Reading the interface between a nanobody and an HNH nuclease domain protein

The starting design was a nanobody that rested its three CDR loops and one face of its framework against the target, a bacterial HNH nuclease domain-containing protein. All structures and binding outcomes described here were computed, and none was measured.

Target sequence: MNRSIRAAVRSRADYRCEYCRLHESDLPLFPFHIEHIVAKKHHGGDDPINLAWSCHECNLGKSSNLSGRDAETGRVVVLFNPRRQRWGRHFAWDGATLIGLTPCGRATIDVLNINSPHRVELRELLILGGVFPPE

Starting nanobody: QWQLVESGGGLVQAGGSLRLSCTASGFDLDDAEVGWYRQTAGNEREWVAWIFYKGSTRYADSVKGRFTISRDNAKNTVYLQMNSLKPEDTAVYYCAAVDVMDVEVGDEFYWGQGTPVTVSS

Predicted starting complex, target first:
């Protein structure tokens, strides 16, 4: 990955995970990653239109997945794409819990494990500290 | 063609109540998830309340206990009952819907035109 492309993707995201919205400073001991929206395994390229900035856990959860199952409707749907879709149309905060407002949003939350207990607990602490959720 | 039309907005005193309506045409609300957003000048639309496909409801923290979302399938209409209104609730309220049964629907919300609500102190 070109270092200038990495810096551009990071800056474009305002240093936040483009899935769960954690800032780099919220997790200083864990790296953030370039996420290929269409994974290289699926012949996704390095063009910035295929790249997102992701926290470690969202990156691990997404892996090479392109789709997930929405438990609310039973549908298999394509995961949220930060380059083509607006975050606020698919997600909203209910306290420290991320809720999906669409089949896409819910499938993404499930595949990326965004509401696992330790992740919710971290966000609860950040809310108490007045630094979460972001605007 | 999906169309959503809001009504019921207006001027109300703090502590008062309003009931917003959103009537759908061109589709059945039974095939949709539906809810309300609101917007103040210079800001993005803020989520307010939602009815999920299986019928459960969720609310933004700022309105919990004061607002109630419901729907009437016979009238193809969704409602937002707004009680104990505060000046901070002043906004343009938008009805929004997502067709959750169409496999080819993208990420598009269908939006109404908005109905303004003003809460005076």
């Amino acid at each position: 990955m070109n270092r200038s492309i990495r810096a551009a993707v990071r800056s474009r995201a305002d240093y936040r995970c483009e899935y769960c919205r954690l800032h780099e400073s919220d997790l200083p001991l864990f790296p953030f990653h370039i996420e290929h929206i269409v994974a290289k395994k699926h012949h996704g390229g390095d063009d910035p239109i295929n790249l997102a900035w992701s926290c470690h856990e969202c990156n691990l959860g997404k892996s090479s997945n392109l789709s997930g199952r929405d438990a609310e409707t039973g549908r298999v749907v394509v995961l949220f794409n930060p380059r083509r879709q607006r975050w606020g149309r698919h997600f909203a905060w209910d306290g420290a819990t991320l809720i999906g407002l669409t089949p896409c949003g819910r499938a993404t939350i499930d595949v990326l494990n965004i509401n696992s207990p330790h992740r919710v607990e971290l966000r609860e602490l950040l809310i108490l500290g007045g630094v979460f959720p972001p605007e | 063609q999906w169309q959503l039309v809001e009504s019921g907005g207006g001027l109300v005193q703090a502590g008062g109540s309003l009931r917003l309506s959103c009537t759908a045409s061109g589709f059945d609300l039974d095939d949709a998830e539906v809810g309300w957003y609101r917007q103040t000048a210079g800001n993005e639309r803020e989520w307010v309340a939602w009815i999920f496909y299986k019928g459960s409801t969720r609310y933004a923290d700022s309105v919990k206990g004061r607002f109630t979302i419901s729907r009437d399938n016979a009238k193809n209409t969704v409602y937002l009952q707004m009680n104990s209104l505060k000046p901070e609730d002043t906004a343009v309220y938008y009805c929004a819907a997502v067709d959750v049964m169409d496999v080819e629907v993208g990420d598009e919300f269908y939006w109404g035109q908005g109905t303004p609500v003003t809460v005076s102190s």

Numbering is sequential along each chain, with no antibody scheme, and residues belong to the nanobody unless marked as the target's. W47 and W50 covered a hydrophobic patch formed by target A92, I99 and L101. Beside it, R58 and K64 made salt bridges with target D94, while E33 paired with target R106. The backbones of Y53 and K54 hydrogen-bonded to target E72, and CDR3 spread from target T73 across to R89. Each new design was made from the best so far, called the baseline, and compared with it.

The first design combined R58K and D107L. R58 had paired with target D94 and leaned on target I99, while D107 in CDR3 lay against target Q85. Predicted binding after these mutations was reduced. No reliable placement of the nanobody emerged, so neither could be singled out, although leucine may have suited that polar loop poorly.

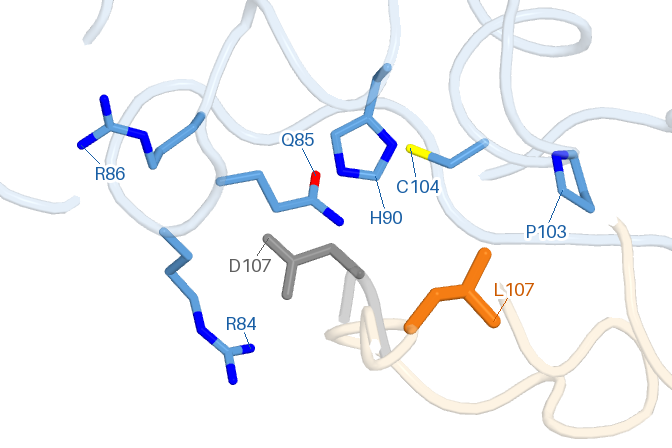
D107L near target R84, Q85, R86 and H90, with the old side chain gray, the new one orange and target residues blue. Throughout, dashed lines are the polar contacts of just the one model drawn; a bond that most other predictions lack is treated as absent in the text.

Next came E33K with V103T. E33 in CDR1 had bridged to target R106 while sitting close to the like charge of target E72, and V103 in CDR3 had grazed target R75. The model expected binding to fall, and the complex was uncertain. Lysine may have replaced an attraction to the arginine with a repulsion.

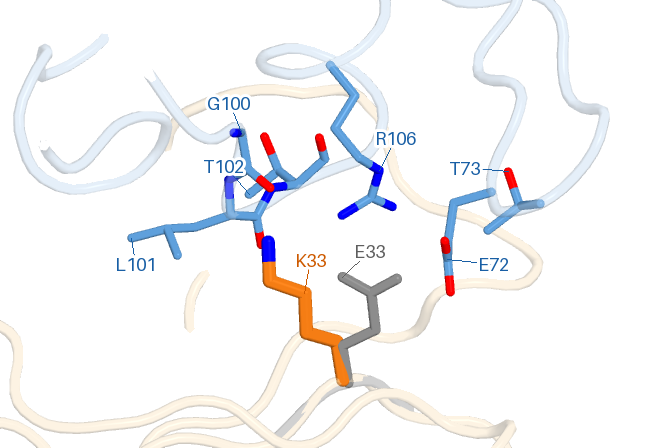
E33K laid onto the earlier design's pose, near target E72 and R106.

E33D alone shortened the partner of target R106 by one carbon and kept its charge. The predicted result was a loss of binding, with no dependable pose to inspect. Charge was apparently insufficient, and the salt bridge may have needed the reach of glutamate.

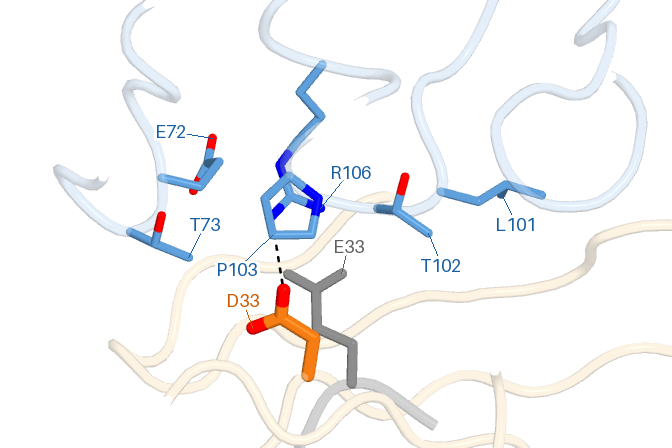
E33D among target E72, T102 and R106.

F52D replaced a CDR2 ring that had rested on target E72. Computed binding after this mutation was weaker. The model could not settle on an arrangement, but putting one carboxylate beside another, and giving up the ring's packing, would plausibly be costly.

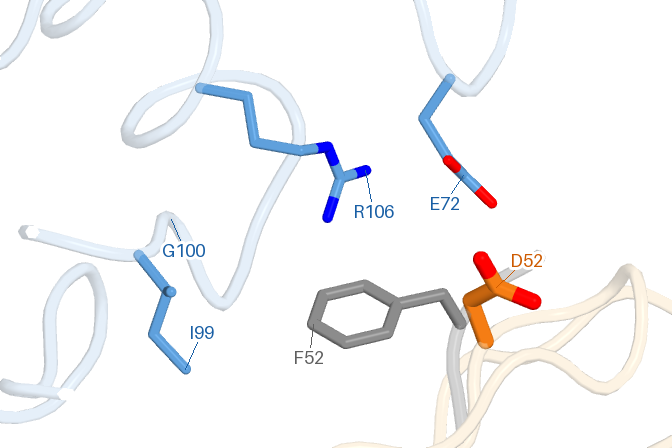
F52D laid onto the earlier design's pose, near target E72, I99 and R106.

Another design joined F52L, V103I and E108V. Besides the contact of F52 with target E72, these positions had made only glancing contacts, V103 with target R75 and E108 with target R89. Binding was expected to drop. With the geometry unresolved and several changes at once, loss of the aromatic ring was only one possible cause.

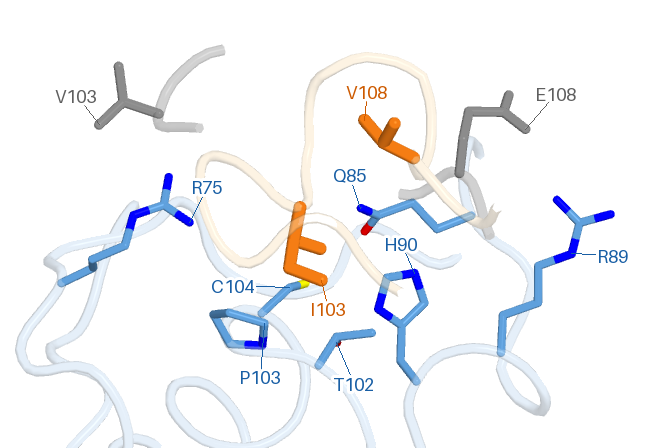
V103I and E108V laid onto the earlier design's pose, near target R75, R89 and P103.

F109H changed a CDR3 residue that had packed against target R89 and T102. The prediction was a gain in binding, and this design became the baseline. Histidine stayed against target R89 and added a hydrogen bond to its backbone. The likely advantage was a ring that could both pack and hydrogen-bond, where phenylalanine offered only packing.

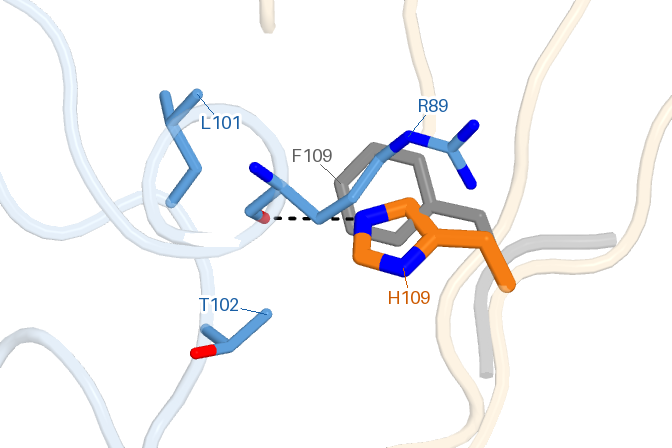
F109H beside target R89, L101 and T102.

E33N and D102S then removed two negative charges, one paired with target R106 and the other, in CDR3, just brushing target R75. Modelled binding after these mutations was greatly reduced. No trustworthy pose resulted, but asparagine cannot form a salt bridge, which may have contributed.

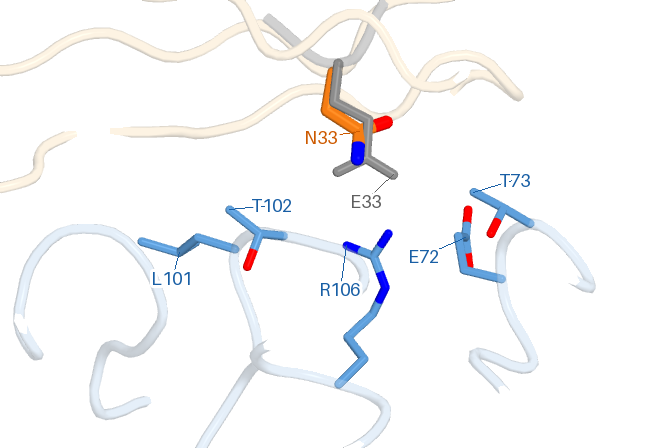
E33N laid onto the earlier design's pose, near target E72 and R106.

H109Y put a larger ring in place of the histidine that packed on target R89 and bonded to its backbone. The model expected binding to fall sharply and could not place the nanobody with confidence. Tyrosine carries its polar group farther out, perhaps too far to make both contacts at once.

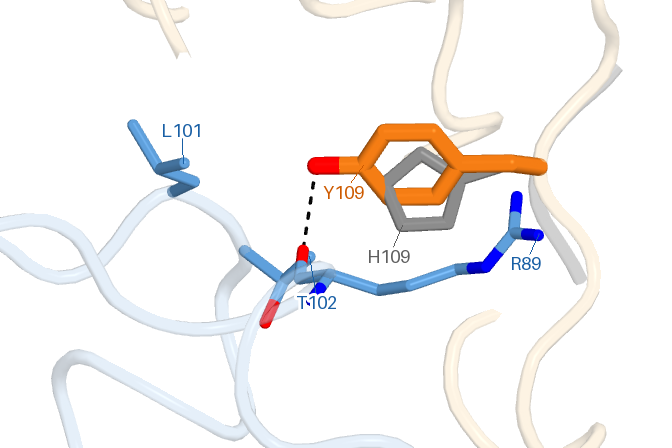
H109Y beside target R89, L101 and T102.

G106D added a side chain at a CDR3 position whose backbone had hydrogen-bonded to target H90. The computed call was essentially no change, and glycine was kept. Aspartate formed a salt bridge with target R84 in place of the earlier bond, so one polar contact may simply have been traded for another.

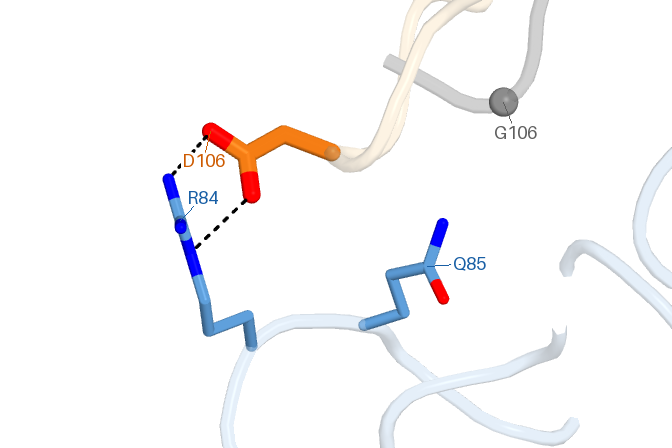
G106D near target R84 and Q85, with the old binder laid onto the new pose.

The next design carried G55K, V98Y and H109Y. G55 in CDR2 had skimmed target E72, V98 in CDR3 had sat on target T102, and H109 had held target R89. Predicted binding was reduced. K55 found no lasting partner, while Y98 covered target T102 and P103. Y109 kept the hydrogen bond to the backbone of target R89 but lost the packing, a possible cost that could not be separated from the other mutations.

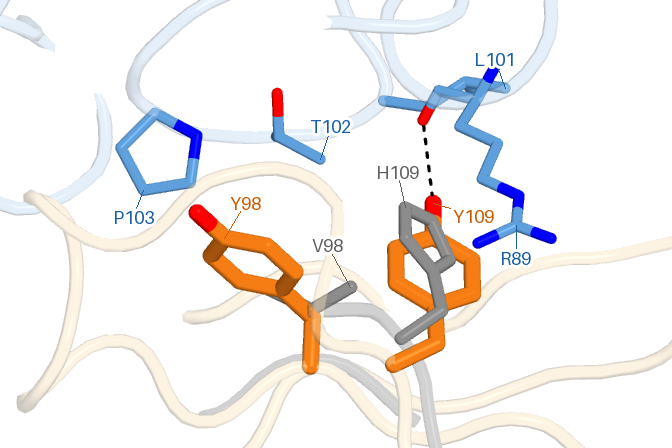
H109Y and V98Y near target R89, T102 and P103.

V105A and H109S shrank two CDR3 side chains. V105 had lacked a steady contact, whereas H109 had both packed on and bonded to target R89. For this pair, the model expected binding to decline. A105 remained unengaged, and S109 hydrogen-bonded to target R89 without packing on it, suggesting that a bond alone did not replace the ring.

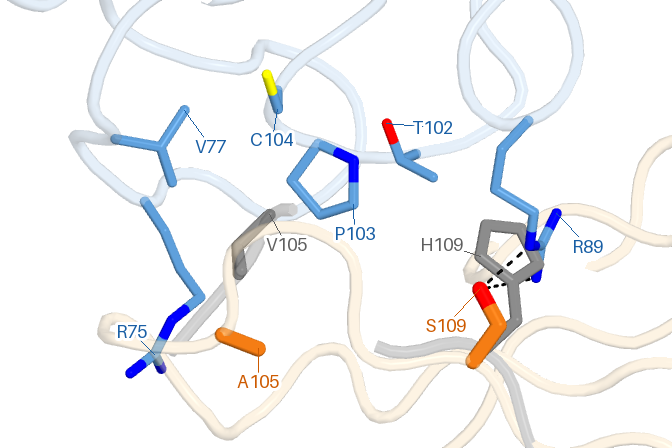
H109S and V105A with target R75, V77, R89 and T102.

H109A cut the same partner of target R89 down to a methyl group. The predicted result was a large loss, and the complex was poorly defined. Alanine offers neither a ring nor a side-chain hydrogen bond, which probably explained the cost.

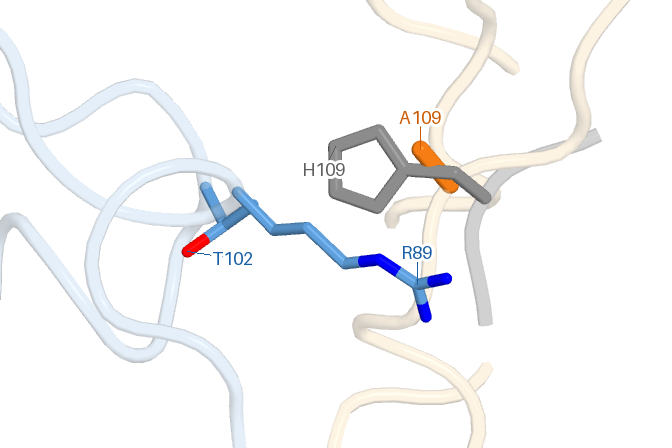
H109A beside target R89 and T102.

V105I slightly enlarged a residue with no consistent target contact. Computed binding after this mutation was about unchanged, and the baseline stood. Isoleucine found no stable partner either, so its extra carbon presumably had little to act on.

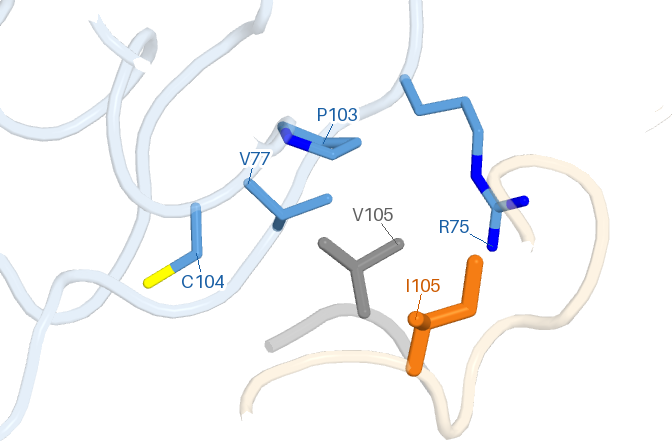
V105I with target R75, V77, P103 and C104.

F52W, G55T and V98T came together. In this baseline F52 lightly touched target E72, I99, G100, L101 and R106, G55 just reached target E72, and V98 lay on target T102. The model expected binding to fall steeply and gave no reliable pose. Tryptophan may have crowded its site, although the threonines could also have disturbed the loop shape or packing.

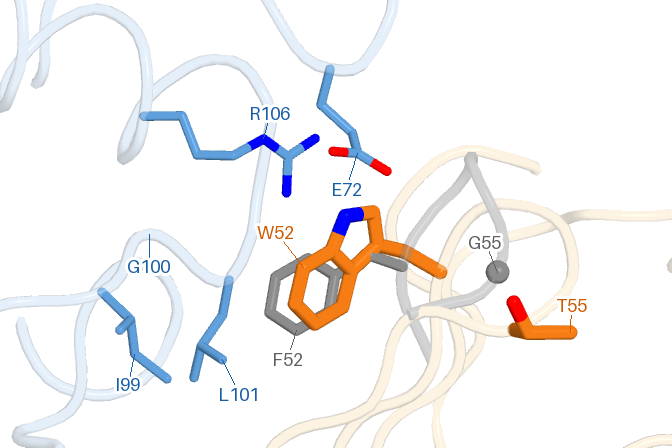
F52W and G55T laid onto the earlier design's pose, near target E72, I99, L101 and R106.

R58K, M101Q and V103T were then combined. R58 had contacted target D94 and I99, while M101 and V103 in CDR3 had only brushed target R75. The predicted call was a gain, and all three joined H109 in the baseline. K58 preserved both of arginine's contacts, the Q101 backbone hydrogen-bonded to target R75, and T103 settled against target V77. Elsewhere, D107 gained a salt bridge with target R89, and W50 lost its packing on target L101. A better seated CDR3 was a plausible reason. R58K and V103T had each appeared in a losing design, a reminder that a combination's outcome does not judge its individual members.

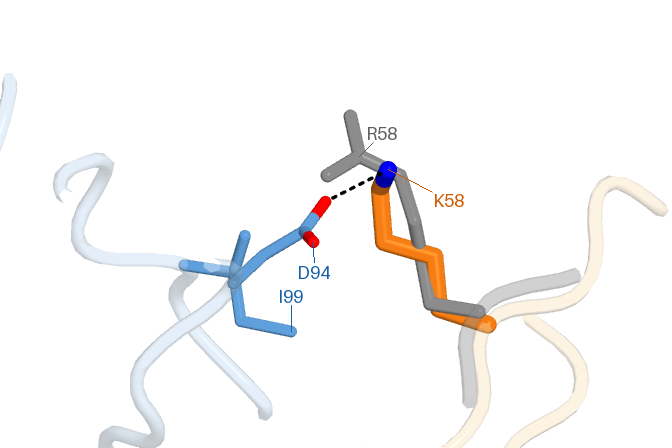
R58K beside target D94 and I99.

Y53R and V100Y altered two residues resting on target T73. Y53 had also packed on target E72, and their backbones had bonded to target E72 and R75, respectively. Modelled binding after these mutations was much weaker. The placement became uncertain, but losing a flat ring at one site and adding bulk at the other could have spoiled a close fit.

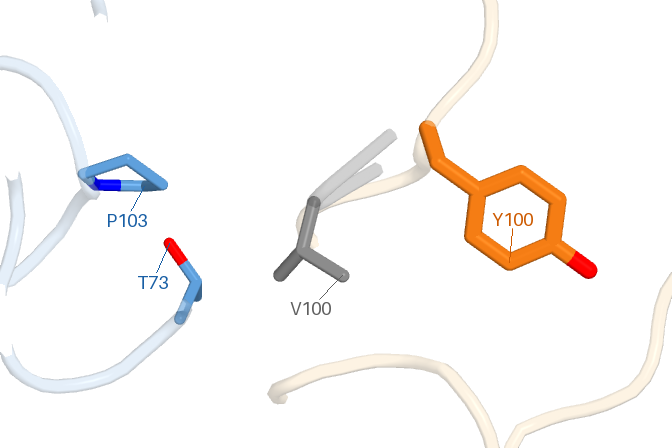
V100Y laid onto the earlier design's pose, near target T73 and P103.

E104G and V105Q changed neighbors in CDR3. E104 had no persistent partner, while V105 by now packed against target V78. The model expected binding to rise, and both mutations were carried forward. G104 made no steady contact, Q105 only grazed target V78, R84 and Q85, and W50 regained its packing on target L101. The mutated residues' own contacts did not explain the gain, though glycine may have let the loop bend more comfortably.

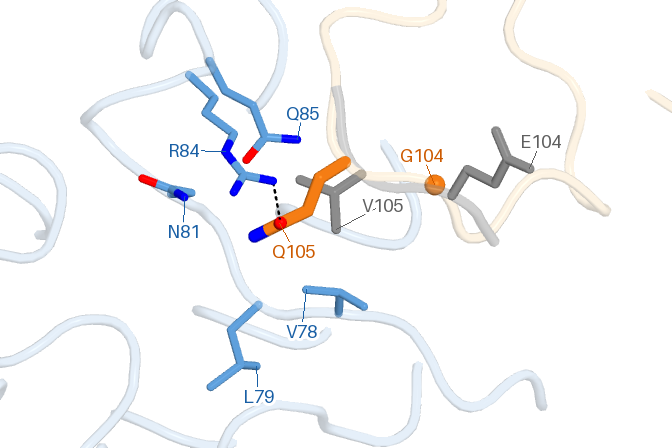
V105Q and E104G near target V78, R84 and Q85.

E108D shortened an acidic CDR3 residue that had no regular contact with the target. The prediction was a gain in binding, and the mutation was kept. D108 had no regular contact either, so any benefit was presumably indirect, perhaps through the shape of the loop between D107 and H109.

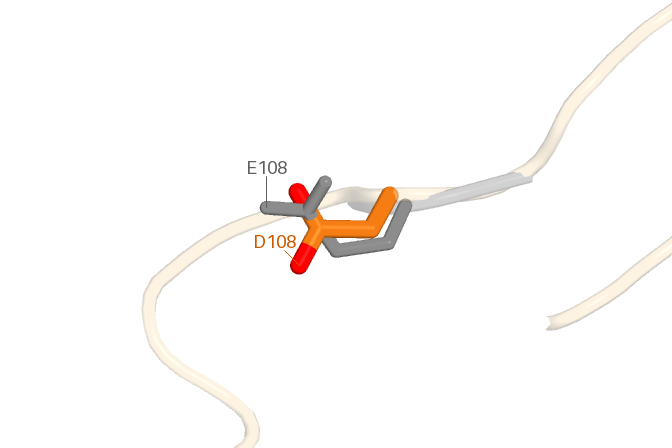
E108D, with no target residue close enough to be drawn.

The best design overall thus carried R58K, M101Q, V103T, E104G, V105Q, E108D and F109H. Its predicted binding was far better than that of the start, and its interface was modelled with confidence.

Final nanobody: QWQLVESGGGLVQAGGSLRLSCTASGFDLDDAEVGWYRQTAGNEREWVAWIFYKGSTKYADSVKGRFTISRDNAKNTVYLQMNSLKPEDTAVYYCAAVDVQDTGQGDDHYWGQGTPVTVSS

In this complex, T103 made a backbone-to-backbone hydrogen bond with target V78, and the backbones of G104 and G106 bonded to target Q85. D107 formed a salt bridge with target R89 and hydrogen bonds with target H90 and the backbone of target R86. Y37, H109 and W111 also gathered around target R89.

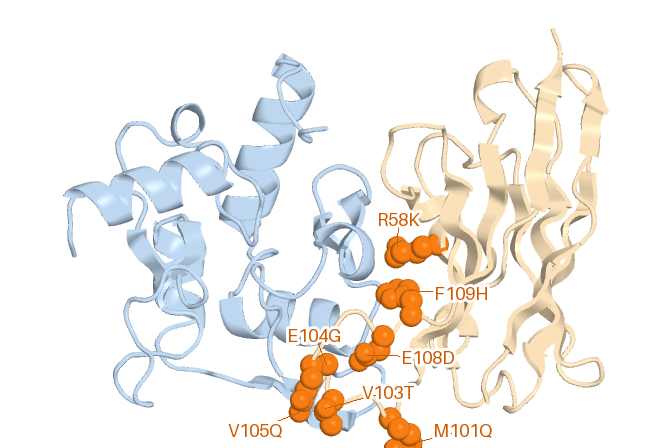
The whole final complex, with the target pale blue, the nanobody pale orange and side chains that differ from the start as orange spheres.

For this target, the predictions favored an aromatic core bordered by well-placed charges. W47, W50 and F52 covered the patch around target L101, K58 and K64 paired with target D94, and glutamate at 33 reached target R106. Y53, V98 and V100 supplied packing around target T73 and T102. At 109 the preference was histidine, the only residue tried that was seen both to pack on target R89 and to bond to its backbone. The rest of CDR3 fared best with aspartate at 107 and 108 and a polar, flexible stretch before them whose backbone could meet the target. The predictions argued against shortening E33, placing an acid at 52 beside target E72, and replacing H109. Less directly, since these mutations came in combinations, they also discouraged removing the negative charge at 33 or 107, exchanging the rings at 52 and 53, and putting bulky residues at 98 or 100.